# Fitting a nanobody to a helix and its neighbouring strands

A protein surface that mixes oily and charged side chains poses a chemical problem. A binder must cover the nonpolar groups while leaving the polar ones either in water or paired with a suitable partner. Our target, an ArsR family transcriptional regulator from the TACK group, presents such a surface, and the sequence used here may be just one domain of the protein. The binder is a nanobody, whose three variable loops are called CDR1, CDR2 and CDR3. All structures and effects on binding described here are computed, not measured, and may be mistaken.

Target sequence: MRIENMEERWIIRPLHNFLYQLIKNLISKKRVKGMADFITLDEIVHEIRESRLEIDIDEILSNLLKLEAWEYINVTNNGATLEIRLEEGA

Starting nanobody: QVQLVESGGGLVQAGGSLRLSCAASGFTYRIDSMAWYRQAPGKEREWVAAIYISFGLIRYADSVKGRFTISRDNAKNTVYLQMNSLKPEDTAVYYCNVIVGRRSGPPDDYWGQGTQVTVSA

Co-folded model of the target and the binder:
Amino acid sequence: MRIENMEERWIIRPLHNFLYQLIKNLISKKRVKGMADFITLDEIVHEIRESRLEIDIDEILSNLLKLEAWEYINVTNNGATLEIRLEEGA
Amino acid sequence: QVQLVESGGGLVQAGGSLRLSCAASGFTYRIDSMAWYRQAPGKEREWVAAIYISFGLIRYADSVKGRFTISRDNAKNTVYLQMNSLKPEDTAVYYCNVIVGRRSGPPDDYWGQGTQVTVSA
């Protein structure tokens, strides 16, 4: 059986790469304004819809899971929403 | 080593029920999500339901909300899909998907072989 894990995982797929850049940009904007150092799932969804992209929330969630598994971000569930923080540097 | 074994598919009349199981074995890293997908002939594979274990969330596709229930048994590393009020449109091969978290490498997707569900009018 040929395993899909050989597909271009080292080459970041467009959606998770897009999401990572989006997350970095949104957190950077908050840091410049002296606001929280995290963003929420709702803020990610809002920005994607403002950009007129048709990405289901479940595609977003699956790619956030992968970004967290790759240790690019940290995701916490505060009971009301998901909070996304950058995993800084190593 | 790593194995996903699906079961529970079959032929059922519209309005009927089926329960799919997917037993996961041989995993040495934390399972981060367990999900069900389906693919009807001539169509792209579509997501049906998922347990995002690390996020503490359970989600369903709009087309199955209220009819399907996903659940898991931690002791057995098994995910279930209880399918009620089945419609002919639910006819498809159903696939189990598992995502495993890795600390130093890319996460791995694992897929089962699929189990056929056929709903007759």

Residues are numbered sequentially along each chain, without an antibody numbering scheme. On the target, a helical stretch supplies nonpolar I57, L61, L64, L65, A69 and W70, interspersed with polar D58, S62, K66 and E68. Neighbouring strands add V75, N77 and L82.

The starting nanobody meets the target's leucines with Y52, F55 and L57 of CDR2, and also touches L65 with D32 of CDR1 and I99 of CDR3. Its P106, P107 and D109 lie against the part of the helix from K66 to W70, while W47 and R59 reach the target's D58 and I57, respectively.

Every mutation is in the nanobody. Each design is built on and compared with the reference, meaning the best design so far, which is initially the starting sequence.

## 1. F55Y

F55Y is predicted to be strongly deleterious. In the reference, the CDR2 residue F55 nestles among the target's L61, L64, L65, V75 and L82, and its backbone forms a hydrogen bond with the target's N77. With tyrosine, no reliable binding arrangement emerges. The only chemical difference is a hydroxyl, so a reasonable inference is that this greasy hollow is a costly place for a polar group.

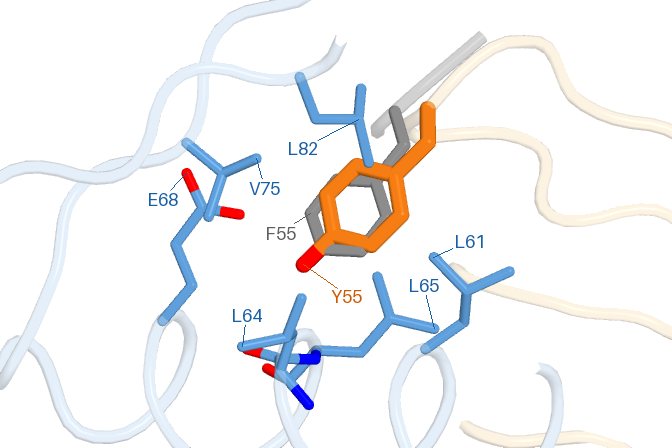
F55Y beside target residues L61, L64, L65, E68, V75 and L82, with the old side chain in gray, the new one in orange and the target's residues in blue. The close-ups each come from a single predicted structure, whose polar contacts are dashed; only those that persist from model to model count as bonds in the text.

## 2. Y52L

Y52L, also in CDR2, is predicted to be highly deleterious. The tyrosine rests against the target's L61, whereas the leucine variant cannot be placed on the target with confidence. Leucine is hydrophobic, but it has neither a broad, flat ring nor a hydroxyl. Either loss could matter, and nonpolar character alone appears insufficient here.

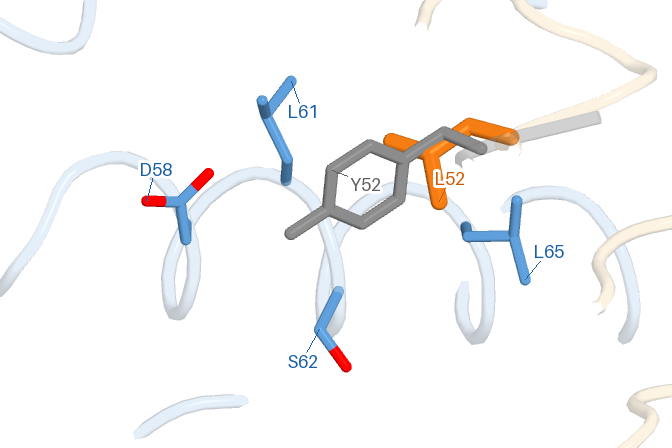
Y52L with the target's D58, L61, S62 and L65.

## 3. S33G

The CDR1 mutation S33G is predicted to be beneficial. Serine and glycine both merely graze the target's L65. The new interaction appears elsewhere, as a hydrogen bond from S54 in the binder's CDR2 to the target's E68. Removing a side chain may give the adjacent loops room to settle, although that link is an inference. S33G is carried into the reference.

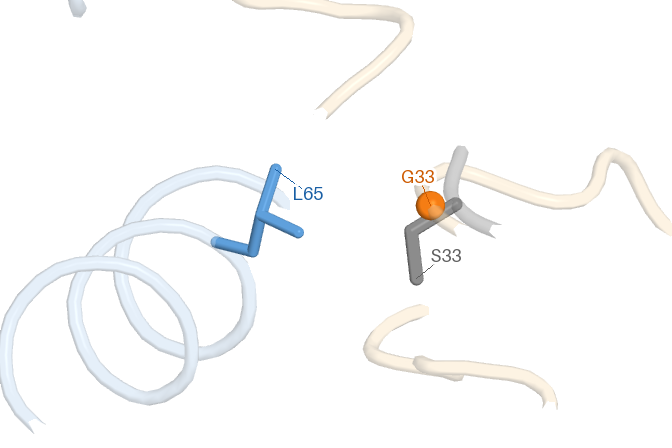
S33G near the target's L65.

## 4. V100D

For V100D, in CDR3, the predicted effect is deleterious. Neither residue touches the target consistently, so the contacts offer no explanation. Valine favors extended backbone conformations more than aspartate does, and it may help support the loop. The reference keeps it.

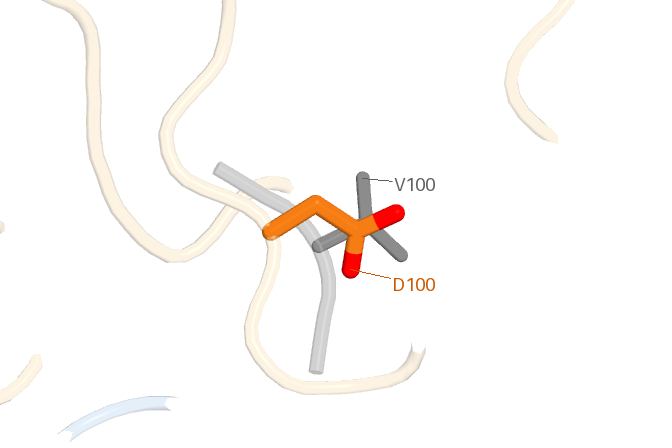
V100D, with no target residue close enough to be drawn.

## 5. D32L

D32L is predicted to be beneficial. The CDR1 aspartate lies against the target's L65, while leucine only brushes L65 and A69, and the binder's I99 loses its own contact with L65. Tighter packing is therefore an unlikely explanation. More plausibly, it helps to remove a charge from beside a nonpolar surface, since stripping water from a carboxylate is expensive. D32L joins S33G in the reference.

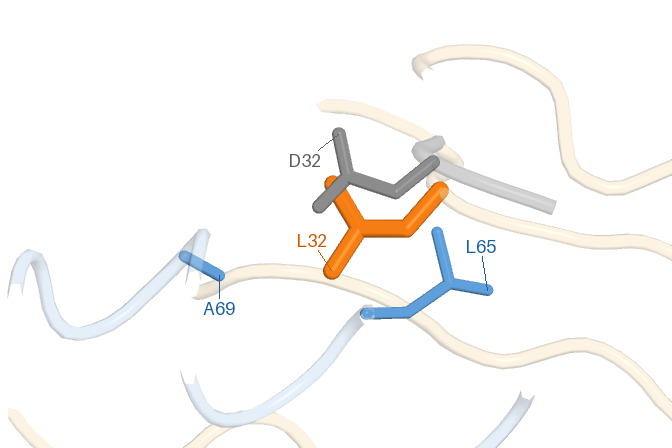
D32L with the target's L65 and A69.

## 6. D109W

D109W is predicted to have a deleterious effect. The CDR3 aspartate forms a salt bridge with the target's K66. Tryptophan gives that up and leans on the target's S62 instead, and the binder's P107 loses contact with the target's W70. A large ring against a small polar residue seems a poor exchange for a charge pair that may also steady the loop. D109 stays.

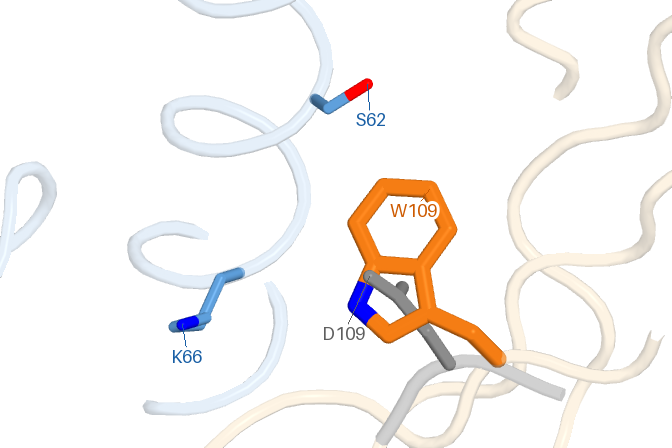
D109W with the target's S62 and K66.

## 7. L57N/P106R

Together, L57N and P106R are predicted to be severely deleterious. In the reference, the binder's L57 touches the target's L61, and its P106 lies on the target's W70. The double mutant has no dependable placement. Both mutations put a polar side chain where a nonpolar contact was, one in CDR2 and one in CDR3, and we cannot divide the damage between them.

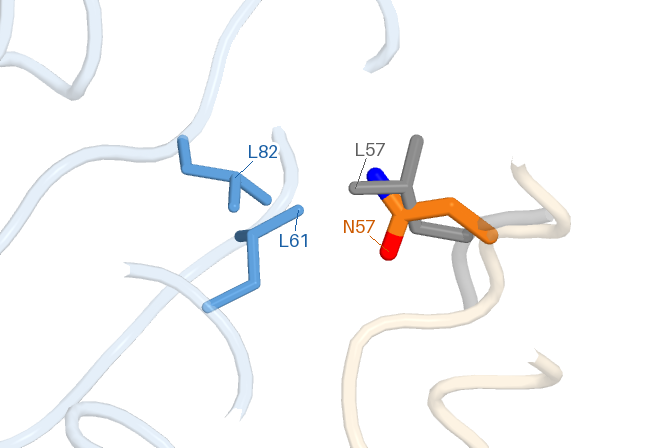
L57N with the target's L61 and L82.

## 8. F55I

The prediction for F55I is strongly deleterious. Phenylalanine spans the hollow from the target's helical leucines to V75 and L82 on the strands, but isoleucine yields no convincing complex. This time no polar group is added. Isoleucine is shorter and branches close to the backbone, which suggests that the hollow selects for reach and shape as well as hydrophobicity.

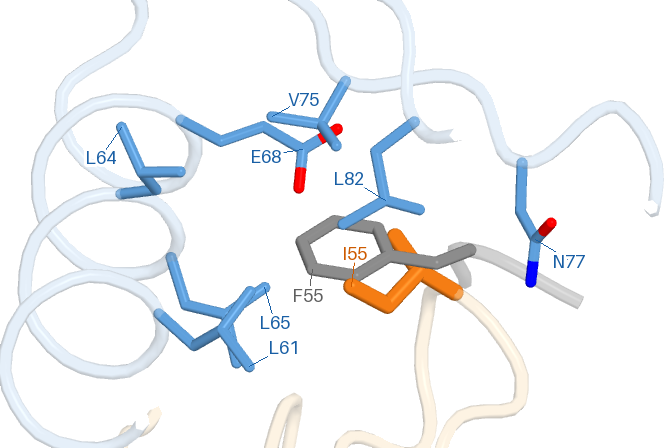
F55I among the target's L61, L64, L65, E68, V75, N77 and L82.

## 9. L57W

L57W is predicted to be deleterious by a wide margin. The leucine contacts the target's L61, and tryptophan keeps that contact while extending to the target's L41, T81 and L82. Touching more of the target evidently does not ensure a better design. The bulky ring might strain the fit of CDR2, but the contacts themselves do not reveal the cost.

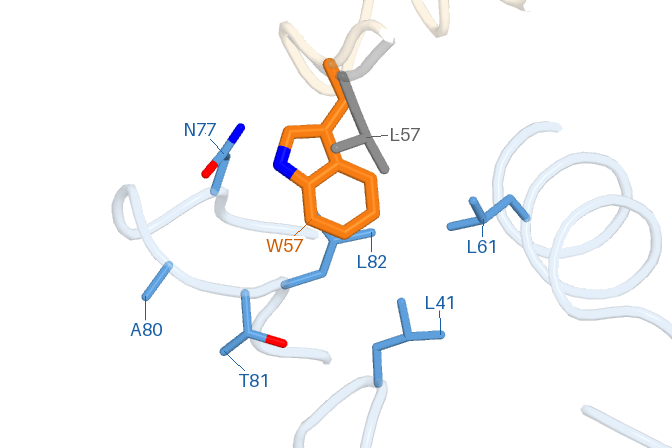
L57W with the target's L41, L61, N77, A80, T81 and L82.

## 10. L32W/F55Y

The combination L32W/F55Y is predicted to be strongly deleterious. Where leucine makes only light contact, W32 presses on the target's L65, E68 and A69. Y55 retains the contacts of phenylalanine and adds hydrogen bonds to the target backbone at L64 and L65. The binder's Y52 also gains a hydrogen bond to the backbone of the target's D58, while its R59 leaves the target's I57.

Tyrosine can thus be fitted into the hollow, but its new bonds may not repay the cost of burying a hydroxyl. Since F55Y fares poorly alone in design 1, it could account for this result, and the effect of L32W remains unknown.

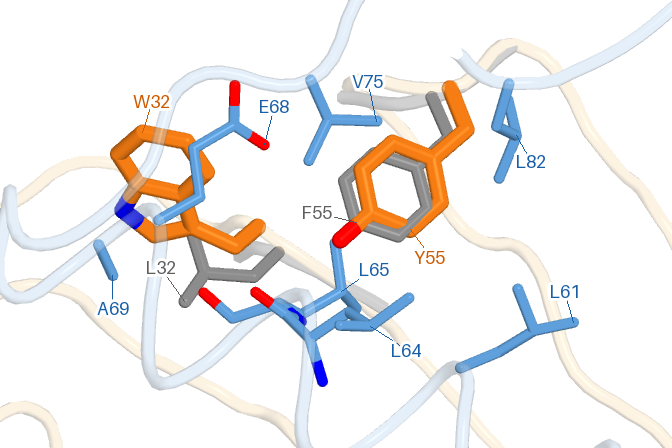
L32W/F55Y with the target's L61, L64, L65, E68, A69, V75 and L82.

## 11. Y52F/S54N

A large deleterious effect is predicted for Y52F/S54N. The binder's Y52 now contacts both L61 and L65 of the target, and phenylalanine does the same. N54, however, loses the serine's hydrogen bond to the target's E68 and only skims L65 and E68. Elsewhere, the binder's R59 gains contact with L61, and its P107 comes away from W70.

The lost hydrogen bond is a plausible cause. Yet both substitutions tried at position 52 remove its hydroxyl, so that group may matter too.

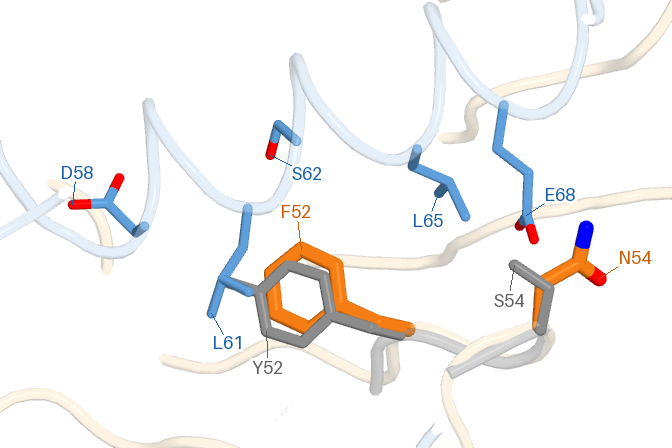
Y52F/S54N with the target's D58, L61, S62, L65 and E68.

## 12. L32K/F55H

L32K/F55H is predicted to be highly deleterious. The light contact of L32 and the extensive packing of F55 give way to a complex too uncertain to interpret. Lysine returns a charge to the vicinity of the target's L65, and histidine offers the hollow a smaller, more polar ring. Either could be responsible, in keeping with designs 1, 5 and 8.

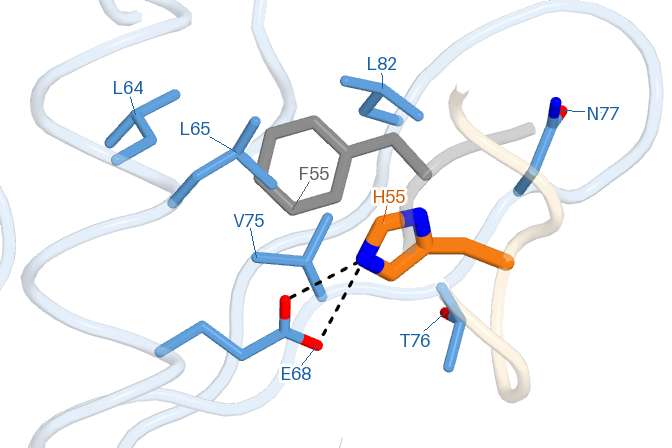
F55H with the target's L64, L65, E68, V75, T76, N77 and L82.

## 13. G56N/R102F

The pair G56N/R102F is predicted to be beneficial. In CDR2, G56 scarcely reaches the target's N77, whereas N56 forms a backbone hydrogen bond with it. Asparagine tolerates many of the turn conformations open to glycine and may hold the loop in a suitable shape. In CDR3, neither arginine nor phenylalanine at 102 has a lasting contact with the target. The new bond is the visible change, but neither mutation is tested alone, so the credit belongs to the pair. Both enter the reference.

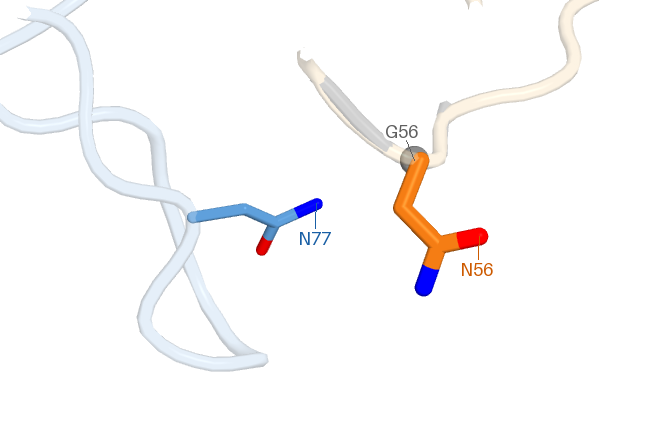
G56N beside the target's N77.

## 14. L57T

On this new reference, L57T is predicted to be deleterious. Threonine trades the leucine's contact with the target's L61 for a hydrogen bond to the target's N77. The polar interaction apparently fails to make up for the lost nonpolar cover. Taken with L57W, this suggests that the position suits a hydrophobic side chain of moderate size.

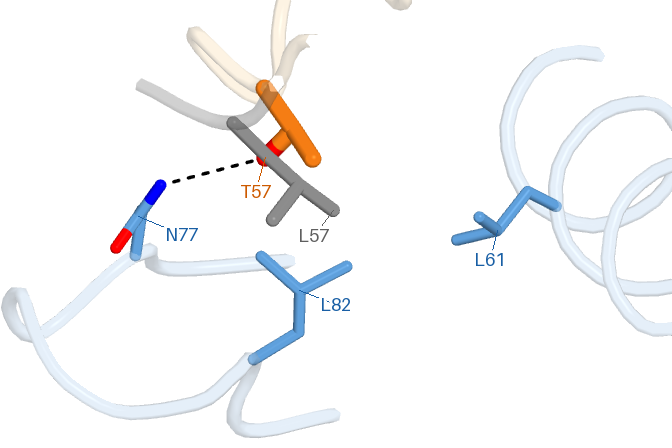
L57T with the target's L61, N77 and L82.

## 15. Y29F

Y29F is predicted to be neutral. This CDR1 position has no persistent contact with the target with either ring, so the hydroxyl seems to contribute little to the interface. The reference retains tyrosine.

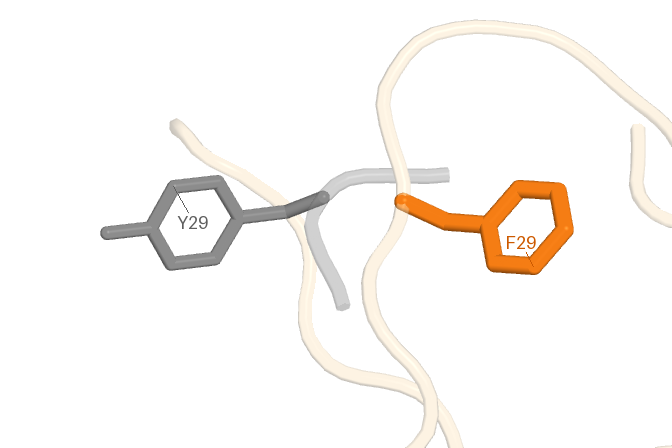
Y29F, with the old binder laid onto the new pose and no target residue near enough to be drawn.

## 16. L57P/P106E

For L57P/P106E, the predicted outcome is severely deleterious. The binder's L57 and P106 ordinarily cover the target's L61 and W70, respectively, and without them no credible complex is found. Proline at 57 constrains the backbone and removes its amide hydrogen, while glutamate at 106 replaces a rigid nonpolar ring with a flexible acid. As in design 7, the individual effects cannot be separated.

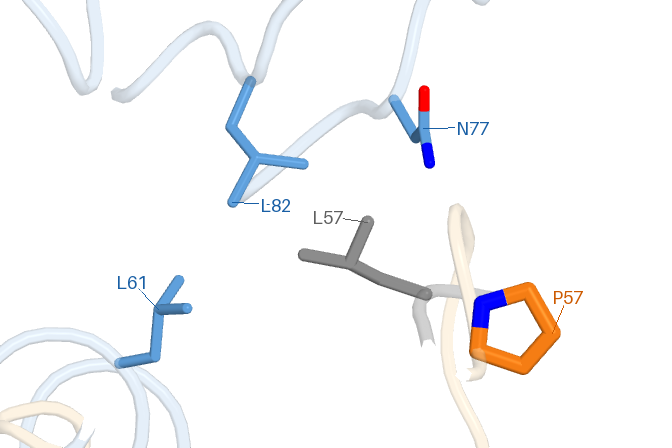
L57P with the target's L61, N77 and L82, the variant being laid onto the earlier design's pose.

## 17. G105R

G105R, in CDR3, is predicted to be neutral. Glycine makes only glancing contact with the target's W70, and so does arginine. Arginine can stack on an aromatic ring, but no substantial interaction of that kind appears here. The mutation is not carried forward.

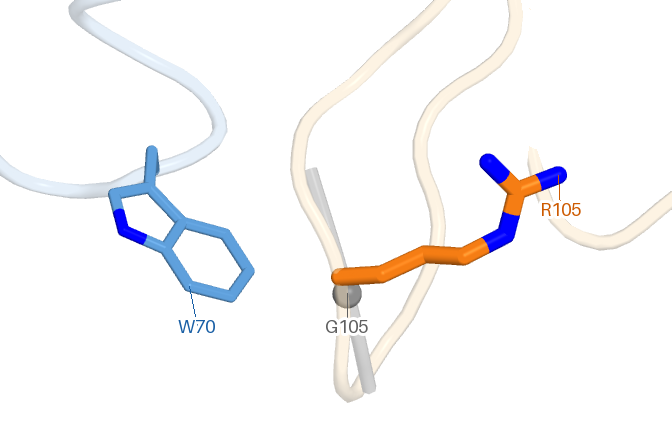
G105R near the target's W70.

## 18. G105R/D108E

The predicted effect of G105R/D108E is neutral as well. R105 again just grazes the target's W70, and position 108 has no steady target contact as either acid. The binder does shift on the target, and its P107 loses contact with A69 and W70. That this brings no clear penalty suggests some latitude at this edge of the interface. The reference is unchanged.

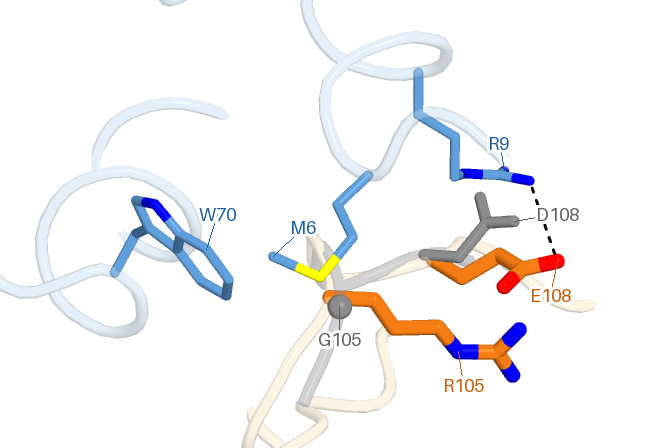
G105R/D108E with the target's M6, R9 and W70, the old binder being laid onto the new pose.

## 19. S104G

S104G is predicted to be neutral. The CDR3 serine makes no sustained contact with the target, and glycine comes only marginally within reach of the target's W70. Little appears to be gained or lost, and the reference keeps serine.

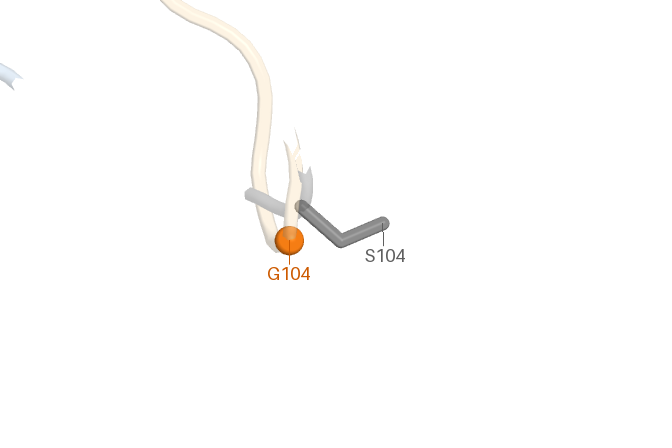
S104G, with no target residue close enough to be drawn.

## The resulting design

The best design overall is design 13, which carries D32L/S33G/G56N/R102F. It is predicted to be a large improvement on the starting nanobody, and its interface is modelled with confidence.

Final nanobody: QVQLVESGGGLVQAGGSLRLSCAASGFTYRILGMAWYRQAPGKEREWVAAIYISFNLIRYADSVKGRFTISRDNAKNTVYLQMNSLKPEDTAVYYCNVIVGFRSGPPDDYWGQGTQVTVSA

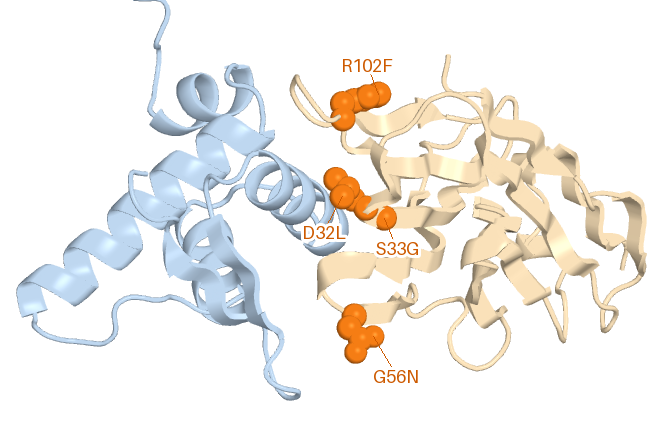
The whole final complex, with the target in pale blue, the binder in pale orange and the side chains that differ from the start as orange spheres.

## What this target asks of a binder

The predictions favor a nonpolar centre supplied by CDR2. Position 55 calls for phenylalanine, filling the hollow formed by the target's L61, L64, L65, V75 and L82. Beside it, the binder is best served by tyrosine at 52, over L61 and L65, and by leucine at 57, against L61. In CDR1, leucine is preferred to aspartate at 32, where it ends up against the target's A69, and glycine is preferred to serine at 33.

Around that centre, the favored design makes specific polar contacts. Its S54 bonds to the target's E68, the backbone at F55 and N56 bonds to N77, and the acidic D109 pairs with K66. Its P106 and P107 cover the target's W70, although neither proline is tested alone. The binder's W47, R59 and I99 complete the contact along the helix and are never mutated.

The predictions argue against polar or branched replacements for F55, leucine at 52, either a much larger or a small polar residue at 57, and trading the salt bridge at 109 for bulk. They also disfavor aspartate at 100, despite its lack of target contact, while the mutations tried at 29, 104, 105 and 108 make little difference. Extra contacts and hydrogen bonds are not expected to help when they come at the expense of a well-fitted nonpolar centre.